# A helical minibinder against a DUF1870 family protein

A methionine on a helix of the target, a DUF1870 family protein from Alloscardovia omnicolens, sat in the middle of the site, with both helices of a 75-residue minibinder resting against it. Every structure and binding effect described here came from computation, not experiment.

Target sequence: MNPAEFRLIRSILGSSRDELATYFHVNATSVLRWENGKYAIPDDVAAAMRLKLVMYNEALNLTINEYTATTPINQPITLTLWRSSTQYKKHNETNEQSYGEYIAFHAQLYKQLTHDGYTVIVNYYE

Starting binder: MKKEKLQKQMEKFFERVLKEAEEEWKKLEDASDSDDDDGDGRRFSKKEFIPIIRSWFKSFMDLFEQHLRQRKKRQ

This is the structural model for those sequences.
């Protein structure tokens, strides 16, 4: 994995450098240096990033299939999102996924459902 | 959605993830046996790698389950 690929995968996942540093038990500076090419990306970090993307894609596919299998094409799909990181964390205390990762996932869900021809209505929880 | 359908989907997903994690770990072991002594190029032992993968799996399954609960409440 080269620095550019690492940056693209991190962008798809919606992970901040600080969040990856926490996951990998390193300083955020190390993640920055992987992305700018100052340090070689460890092979186990690269494998972990690829596996995270696999899990992201599978969860996304399961979620898309749940909506499309149960919703006629002429019926709108409603996605309701947590409005902020604070609200998200309050209601998802046991989930290690960050708000940025949560939002990136829902951006792709919205994109794919609209690409499939559904009208998608997006709201925030109060 | 029925609990048995959801449970089967989650079990299939989990089996695929574990299989792929084991395959990736074997590739890492093979690379670590190269003629280069590059111990600094690794961040994880096997004992650290698998728990990280399990933690991410749980996070994605929790996300999927939230959508299932939202869909169920609209019935």
């Amino acid at each position: 994995m080269n620095p550019a690929e690492f940056r693209l995968i991190r962008s798809i996942l919606g992970s901040s450098r600080d969040e990856l540093a926490t996951y990998f038990h390193v300083n955020a500076t190390s993640v920055l240096r992987w992305e700018n090419g100052k340090y070689a990306i460890p092979d186990d970090v690269a494998a972990a990033m690829r596996l995270k993307l696999v899990m992201y894609n599978e969860a996304l596919n399961l979620t898309i299939n749940e909506y499309t299998a149960t919703t006629p094409i002429n019926q709108p799909i409603t996605l309701t999102l947590w409005r902020s990181s604070t609200q998200y964390k309050k209601h998802n205390e046991t989930n290690e996924q960050s708000y940025g990762e949560y939002i990136a996932f829902h951006a792709q869900l919205y994109k794919q459902l609209t690409h499939d021809g559904y009208t998608v209505i997006v709201n925030y929880y109060e | 959605m029925k609990k048995e359908k959801l449970q089967k989907q989650m079990e299939k997903f989990f089996e695929r993830v574990l299989k792929e994690a084991e395959e990736e770990w074997k590739k890492l072991e093979d690379a670590s046996d190269s003629d280069d002594d590059d111990g600094d190029g690794r961040r994880f032992s096997k004992k650290e790698f698998i728990p990280i993968i399990r933690s991410w799996f749980k996070s994605f399954m929790d996300l999927f389950e939230q959508h299932l609960r939202q869909r169920k409440k609209r019935q």

Binder helix 1 met that methionine, target M55, through F13 and V17. A connecting loop passed target D44, and helix 2 ran from target F24 across M55 toward target Y67 and H106. Each design was compared with its parent, the best binder up to that point. Residues belong to the binder unless marked as the target's.

## Design 1: F13->N/E20->S/H67->Q

Predicted affinity fell with these mutations. In helix 1, F13 had covered target M55, E58, A59 and L62, whereas the small, polar asparagine only grazed that patch. S20 gave up a marginal contact. Q67 kept a hydrogen bond to target H106 but exchanged target T63 and Y67 for target L79 and T80, and the pose shifted. The lost phenyl ring may have mattered, though it was not tested alone.

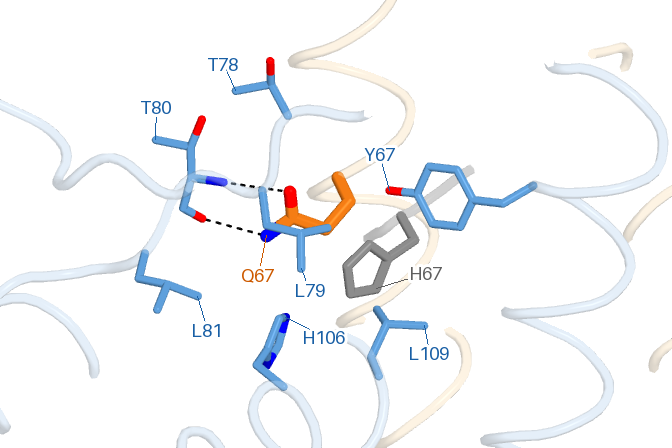
H67->Q near target Y67, L79, T80 and H106, with the old side chain gray, the new one orange and target residues blue. The close-ups each come from a single predicted structure, whose polar contacts are dashed; the description keeps to bonds found in a majority of the models.

## Design 2: K58->E/L63->A

This pair in helix 2 lowered predicted affinity. L63 had nestled against the rings of target Y102 and F105, which alanine was too short to reach. K58 had only brushed target T94, so the lost hydrophobic packing seemed a likelier cause than the charge reversal.

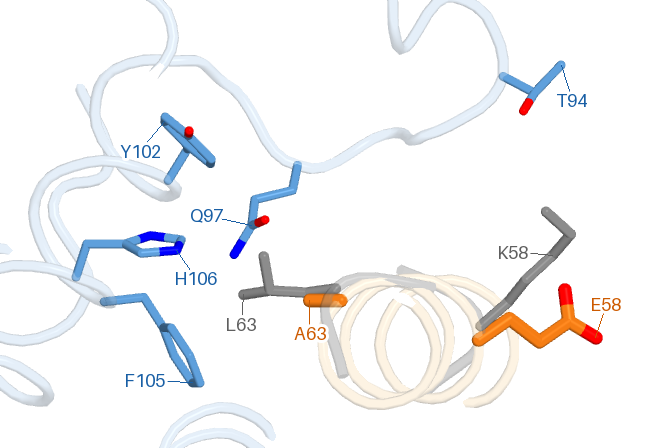
L63->A and K58->E near target T94, Q97, Y102 and F105.

## Design 3: F44->K/S55->N/F64->Y

Predicted affinity dropped sharply, and the complex could not be modelled reliably. In the parent, loop residue F44 lay against target F24 and D44, S55 hydrogen-bonded to target E96, and F64 met target L62 and T63. Adding a charge and a hydroxyl at hydrophobic contacts may have been costly, but no new contacts could be examined.

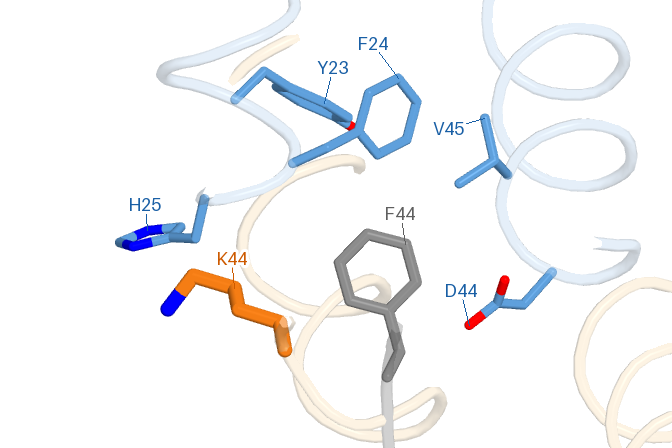
F44->K beside target F24, H25 and D44.

## Design 4: R43->T/H67->A/R74->Q

These mutations left predicted affinity about level, and the parent was retained. T43 lost target V26 and P42 but kept the backbone hydrogen bond to target D44 and added another through its side chain. A67 gave up the histidine's bonds to target Y67 and H106, while Q74 bonded to the backbone of target T78. Gains and losses may have cancelled.

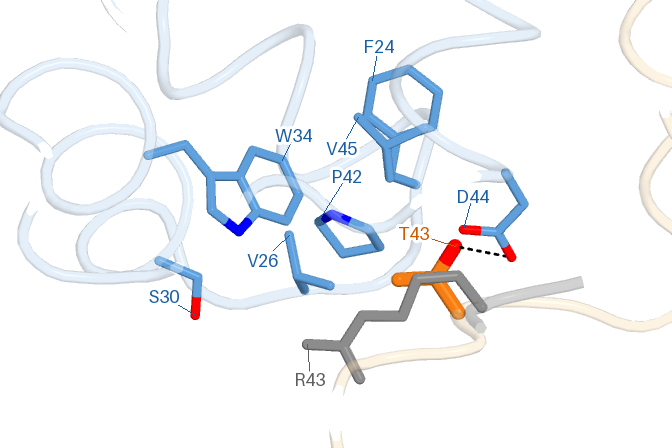
R43->T among target V26, P42, D44 and V45.

## Design 5: R43->P/S59->T/H67->L

A large fall in predicted affinity followed, with no trustworthy pose. The parent had hydrogen bonds from the R43 backbone to target D44, from S59 to target N95, and from H67 to target Y67 and H106. Proline restricts the backbone and lacks an amide hydrogen, so it could have disturbed the loop, but this design could not separate the mutations.

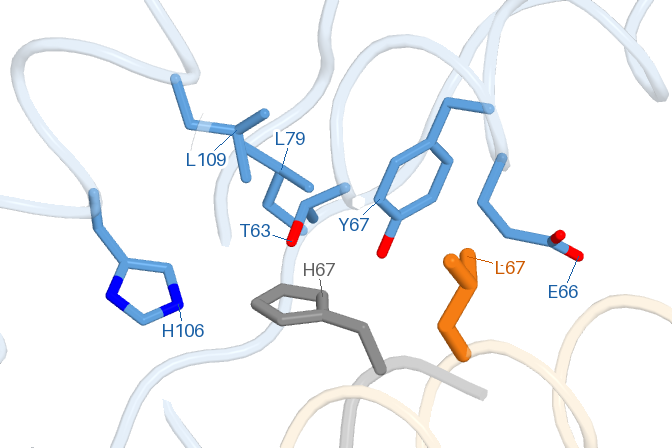
H67->L laid onto the parent's pose, near target T63, Y67 and H106.

## Design 6: L28->N/F57->R/Q66->N

Predicted affinity fell, and the binder's placement became uncertain. L28 in helix 1 had touched target D43, D44 and A47. In helix 2, F57 had met target M55 and Q66 had bonded to target N92. Replacing hydrophobic side chains with polar ones may have weakened the interface or the binder's own fold.

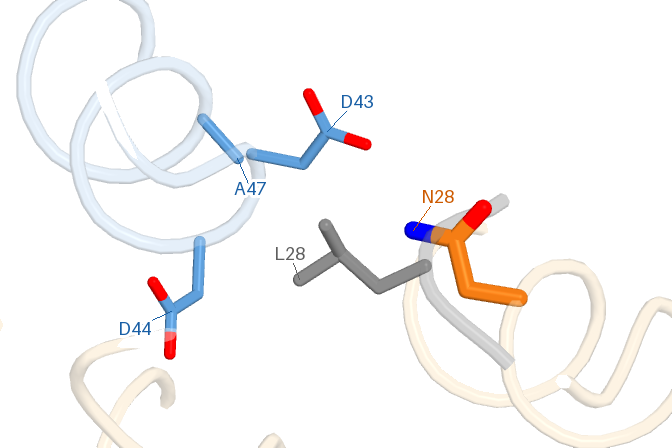
L28->N laid onto the parent's pose, beside target D43, D44 and A47.

## Design 7: D40->A/I52->L

Predicted affinity rose, and this design became the parent. I52 in helix 2 had only skimmed target Y23, but leucine, which branches farther from the backbone, reached the ring of target F24. Loop position 40 made no lasting contact before or after, although removing an acid near target D43 and D44 may have eased repulsion. Either mutation could have contributed.

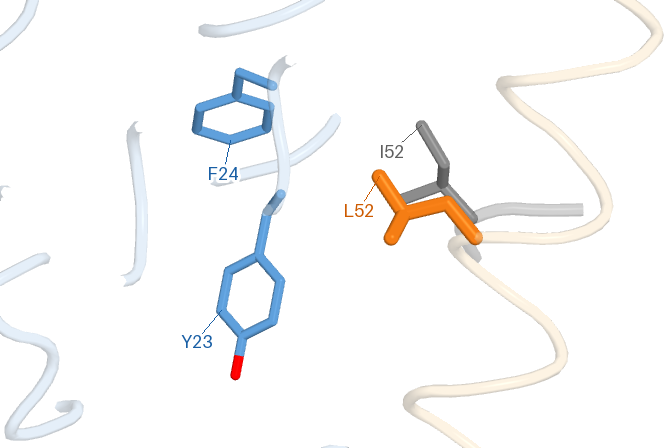
I52->L beside target Y23 and F24.

## Design 8: E24->P/K58->Q/R71->K

The result was a fall in predicted affinity. Proline, a poor fit within a helix, loosened the contact of position 24 with target A47, and Q58 made no stable contact. K71 traded a hydrogen bond to target T71 for a salt bridge with target E66. Meanwhile W56 lost target Y23, F24 and A48, which may have outweighed the new polar contacts.

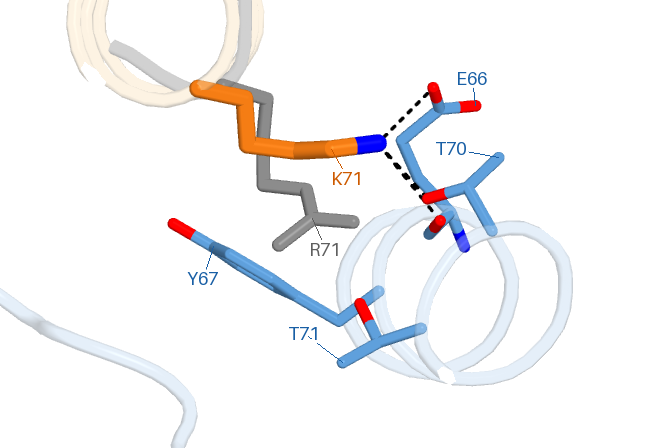
R71->K among target E66, Y67, T70 and T71.

## Design 9: F13->Y/R16->K/L63->E

Predicted affinity declined with this set. Y13 bonded to the backbone of target M55, and K16 preserved the salt bridge to target E58. E63 gained a hydrogen bond to target H106 but lost target F105, and W56 slipped from target F24 and A48. As with alanine earlier, the result suggested that this aromatic patch preferred leucine at position 63.

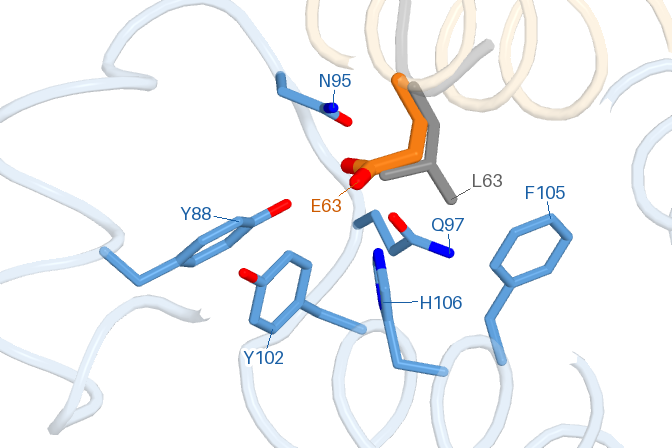
L63->E near target Y102, F105 and H106.

## Design 10: R42->H/F44->K/K58->R

Together these mutations reduced predicted affinity. H42 no longer touched target D44, and R58 found no partner. K44 moved to target H25, abandoning both the phenylalanine's contact with target F24 and its backbone bond to target D44. Elsewhere, R16 lost its salt bridge. Both designs carrying K44 had fared poorly, consistent with a need for a nonpolar side chain there.

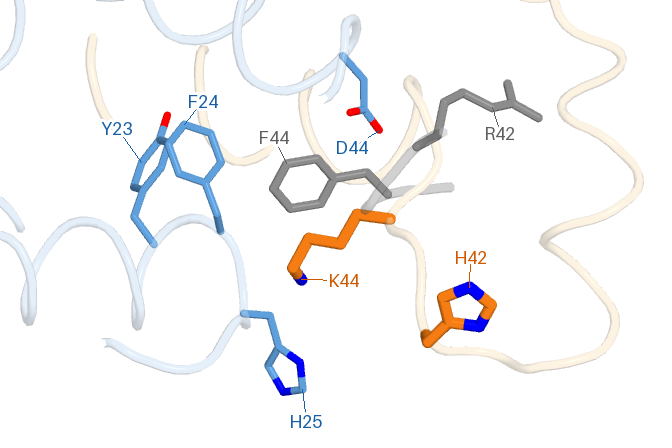
F44->K and R42->H near target F24, H25 and D44.

## Design 11: R43->I/W56->Y/D62->K

These mutations raised predicted affinity and were carried forward. I43 kept the arginine's contacts with target P42, V45 and D44. Y56, smaller than tryptophan, retained target Y23, K52 and M55 while releasing target F24 and A48. The clearest gain was in later helix 2: D62 had hardly reached target N95, whereas the longer lysine lay along target T94 and N95 and hydrogen-bonded to the former. Its positive charge may also have suited nearby target E96, although no mutation was isolated.

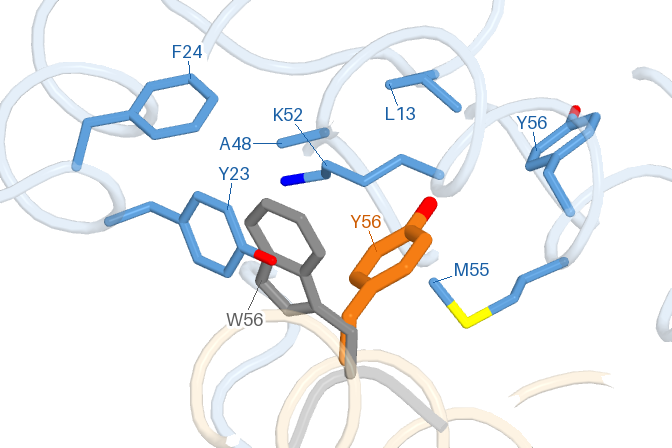
W56->Y among target Y23, F24, A48, K52 and M55.

## Design 12: I43->S/F60->L

Predicted affinity fell when both side chains shrank. S43 kept the backbone bond to target D44 but lost target P42 and V45. F60 had spanned target M55, Y56, A59 and F105, while leucine kept only the methionine and alanine. The loss of hydrophobic surface at both sites was a plausible explanation.

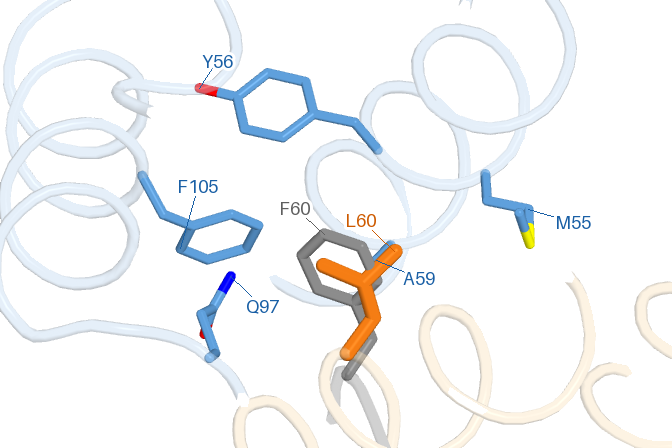
F60->L near target M55, Y56, A59 and F105.

## Design 13: S59->T/H67->L/R71->H

With these helix 2 mutations, predicted affinity rose, giving a new parent. T59 rested against target E96 and Q97, without the serine's backbone bond to target N95. L67 replaced the histidine's hydrogen bonds with a nonpolar contact to target H106. H71 kept target Y67 and T70 but lost target E66 and T71.

The contacts did not readily explain the gain. Since T59 and L67 had also appeared in design 5, suspicion there shifted toward P43, though the parents differed.

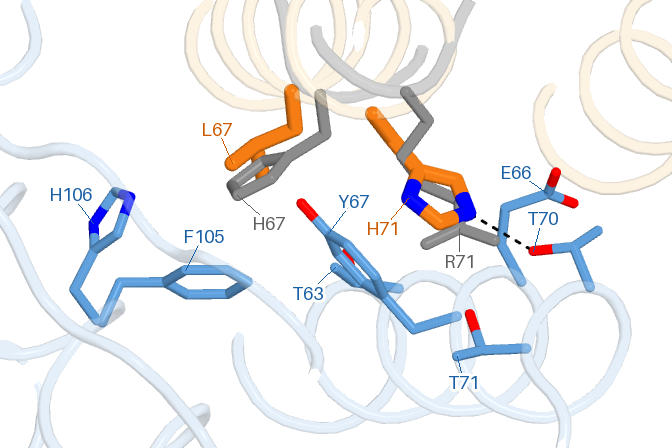
H67->L and R71->H near target E66, Y67, T70 and H106.

## Design 14: E20->K/F44->M/L67->M

Predicted affinity held roughly steady, so the parent stayed. K20 made fuller contact with target L51 and V54, and M67 moved from target H106 to target T63 and Y67. M44 reproduced the phenylalanine's contacts with target F24 and D44, suggesting that a flexible hydrophobic side chain could stand in for the ring.

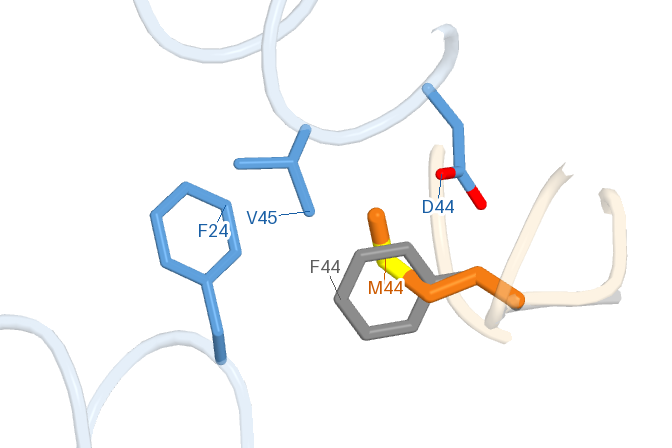
F44->M beside target F24, D44 and V45.

## Design 15: K2->L/F49->L/Q75->E

Predicted affinity fell steeply. F49, early in helix 2, had covered target D44, A47, A48 and L51, but leucine reached only the target's A48. Position 2 made no lasting contact, and position 75 lost just a faint one with target T70. F49->L was therefore the likeliest cause, perhaps because a surface formed by small alanines needed a broad ring to cover it.

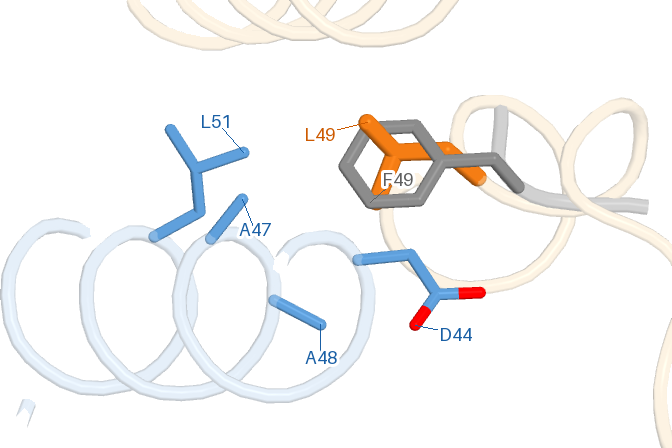
F49->L against target D44, A47, A48 and L51.

## Design 16: F13->W/R16->K/T59->H

This combination brought predicted affinity down. W13 touched the same target residues as phenylalanine, and K16 still paired with target E58. H59 lost target E96, while Q9 left target L62 and K62 loosened against target T94. These modest differences offered no clear explanation, although both designs with K16 had fallen.

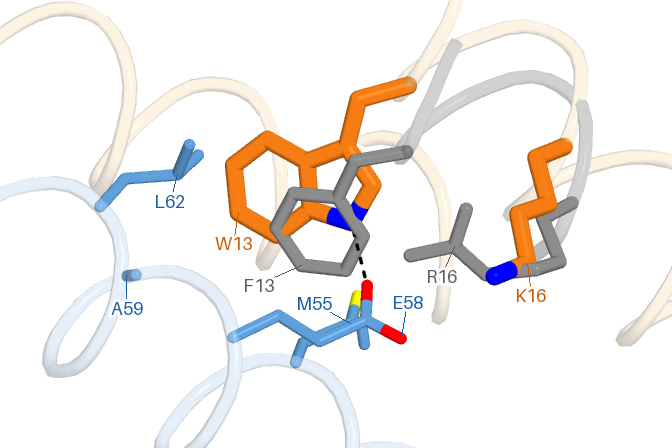
F13->W and R16->K near target M55, E58, A59 and L62.

## Design 17: F13->H/Q66->E/L68->V

Predicted affinity scarcely moved, and the mutations were not kept. H13 held target E58 and L62 but lost target M55 and A59. E66 bonded to target Y125 in place of target N92, and V68 withdrew from the target's E66. New helix 1 contacts, L6 with target E66 and M10 with target A59, may have compensated. Phenylalanine at position 13 thus appeared replaceable in this setting.

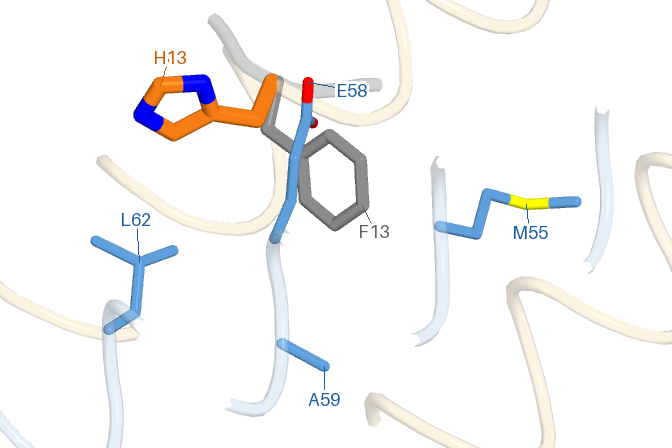
F13->H near target M55, E58, A59 and L62.

## Design 18: D38->E/R42->P

These loop mutations lowered predicted affinity. Position 38 remained out of contact, and proline still touched target D44. However, G41 lost its backbone hydrogen bond to target D43, and the bond from A40 changed form. Proline may have reshaped the loop, and it also removed a positive charge beside the target's aspartates.

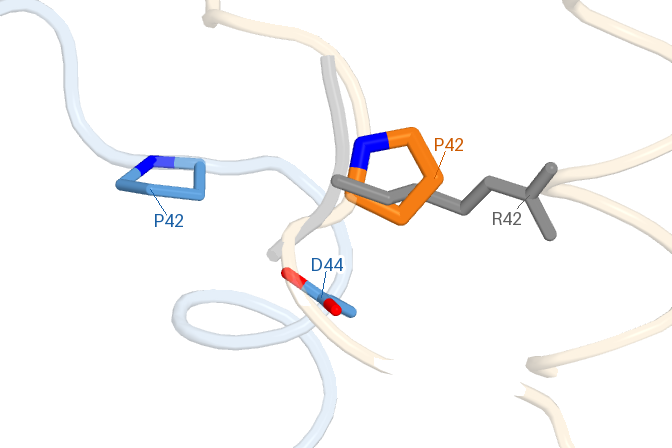
R42->P beside target P42 and D44.

## Design 19: A40->H/F44->Y/F57->E

Predicted affinity went down with this set. H40 kept the backbone bond to target D43 and also touched the target's A40. Y44 preserved the phenylalanine's contacts and added a bond to the backbone of target F24. E57, like F57, only grazed target M55, while Q9 and T59 lost target L62 and E96, respectively. The contacts left the fall largely unexplained, although F57 may have supported the binder's own fold.

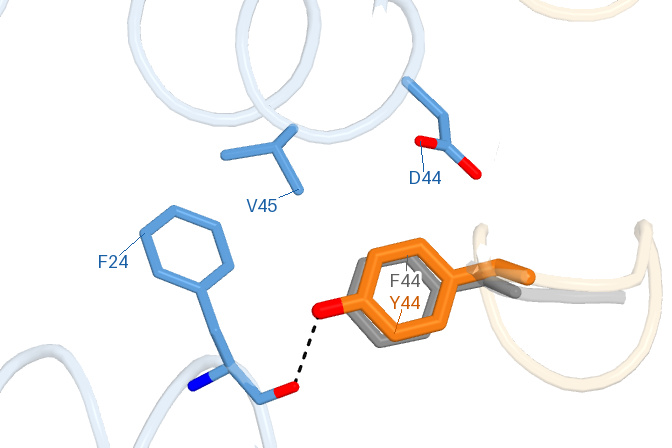
F44->Y beside target F24, D44 and V45.

## The best design

Design 13 was the best overall, with a confidently modelled interface and far higher predicted affinity than the starting binder. It combined D40->A/I52->L, R43->I/W56->Y/D62->K and S59->T/H67->L/R71->H.

Final binder: MKKEKLQKQMEKFFERVLKEAEEEWKKLEDASDSDDDDGAGRIFSKKEFIPLIRSYFKTFMKLFEQLLRQHKKRQ

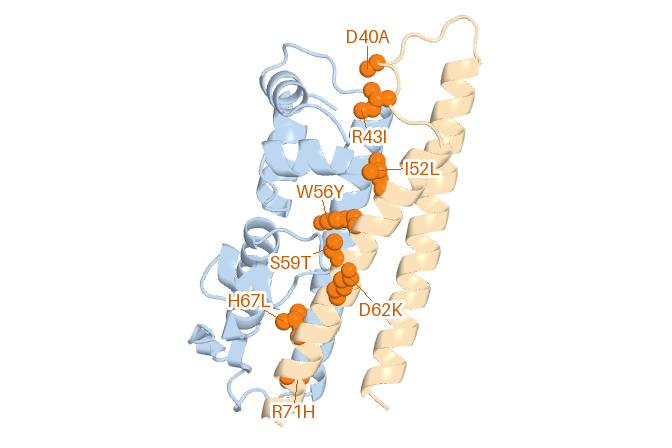
The final complex, with the target pale blue, the binder pale orange and side chains that differ from the start as orange spheres.

## What this target wants from a binder

The predictions favored continuous hydrophobic cover along helix 2, although every mutation was tested in combination. Broad rings suited position 49, over target A47, A48 and L51, and position 60, between target M55 and F105. L52 and Y56 covered the region around target Y23, and L63 met target Y102 and F105. In helix 1, F13 and V17 lay over target M55, while R16 paired with target E58.

The favored loop had backbone hydrogen bonds to target D43 and D44, no acid at position 40, isoleucine at 43, and phenylalanine or methionine at 44. Toward the polar rim, the best predictions came with T59, K62, L67 and H71.

The predictions argued against shrinking positions 49, 60 or 63, placing charge at 44, 57 or 63, and introducing proline into helix 1 or the contacting loop. Extra hydrogen bonds alone did not reliably raise predicted affinity.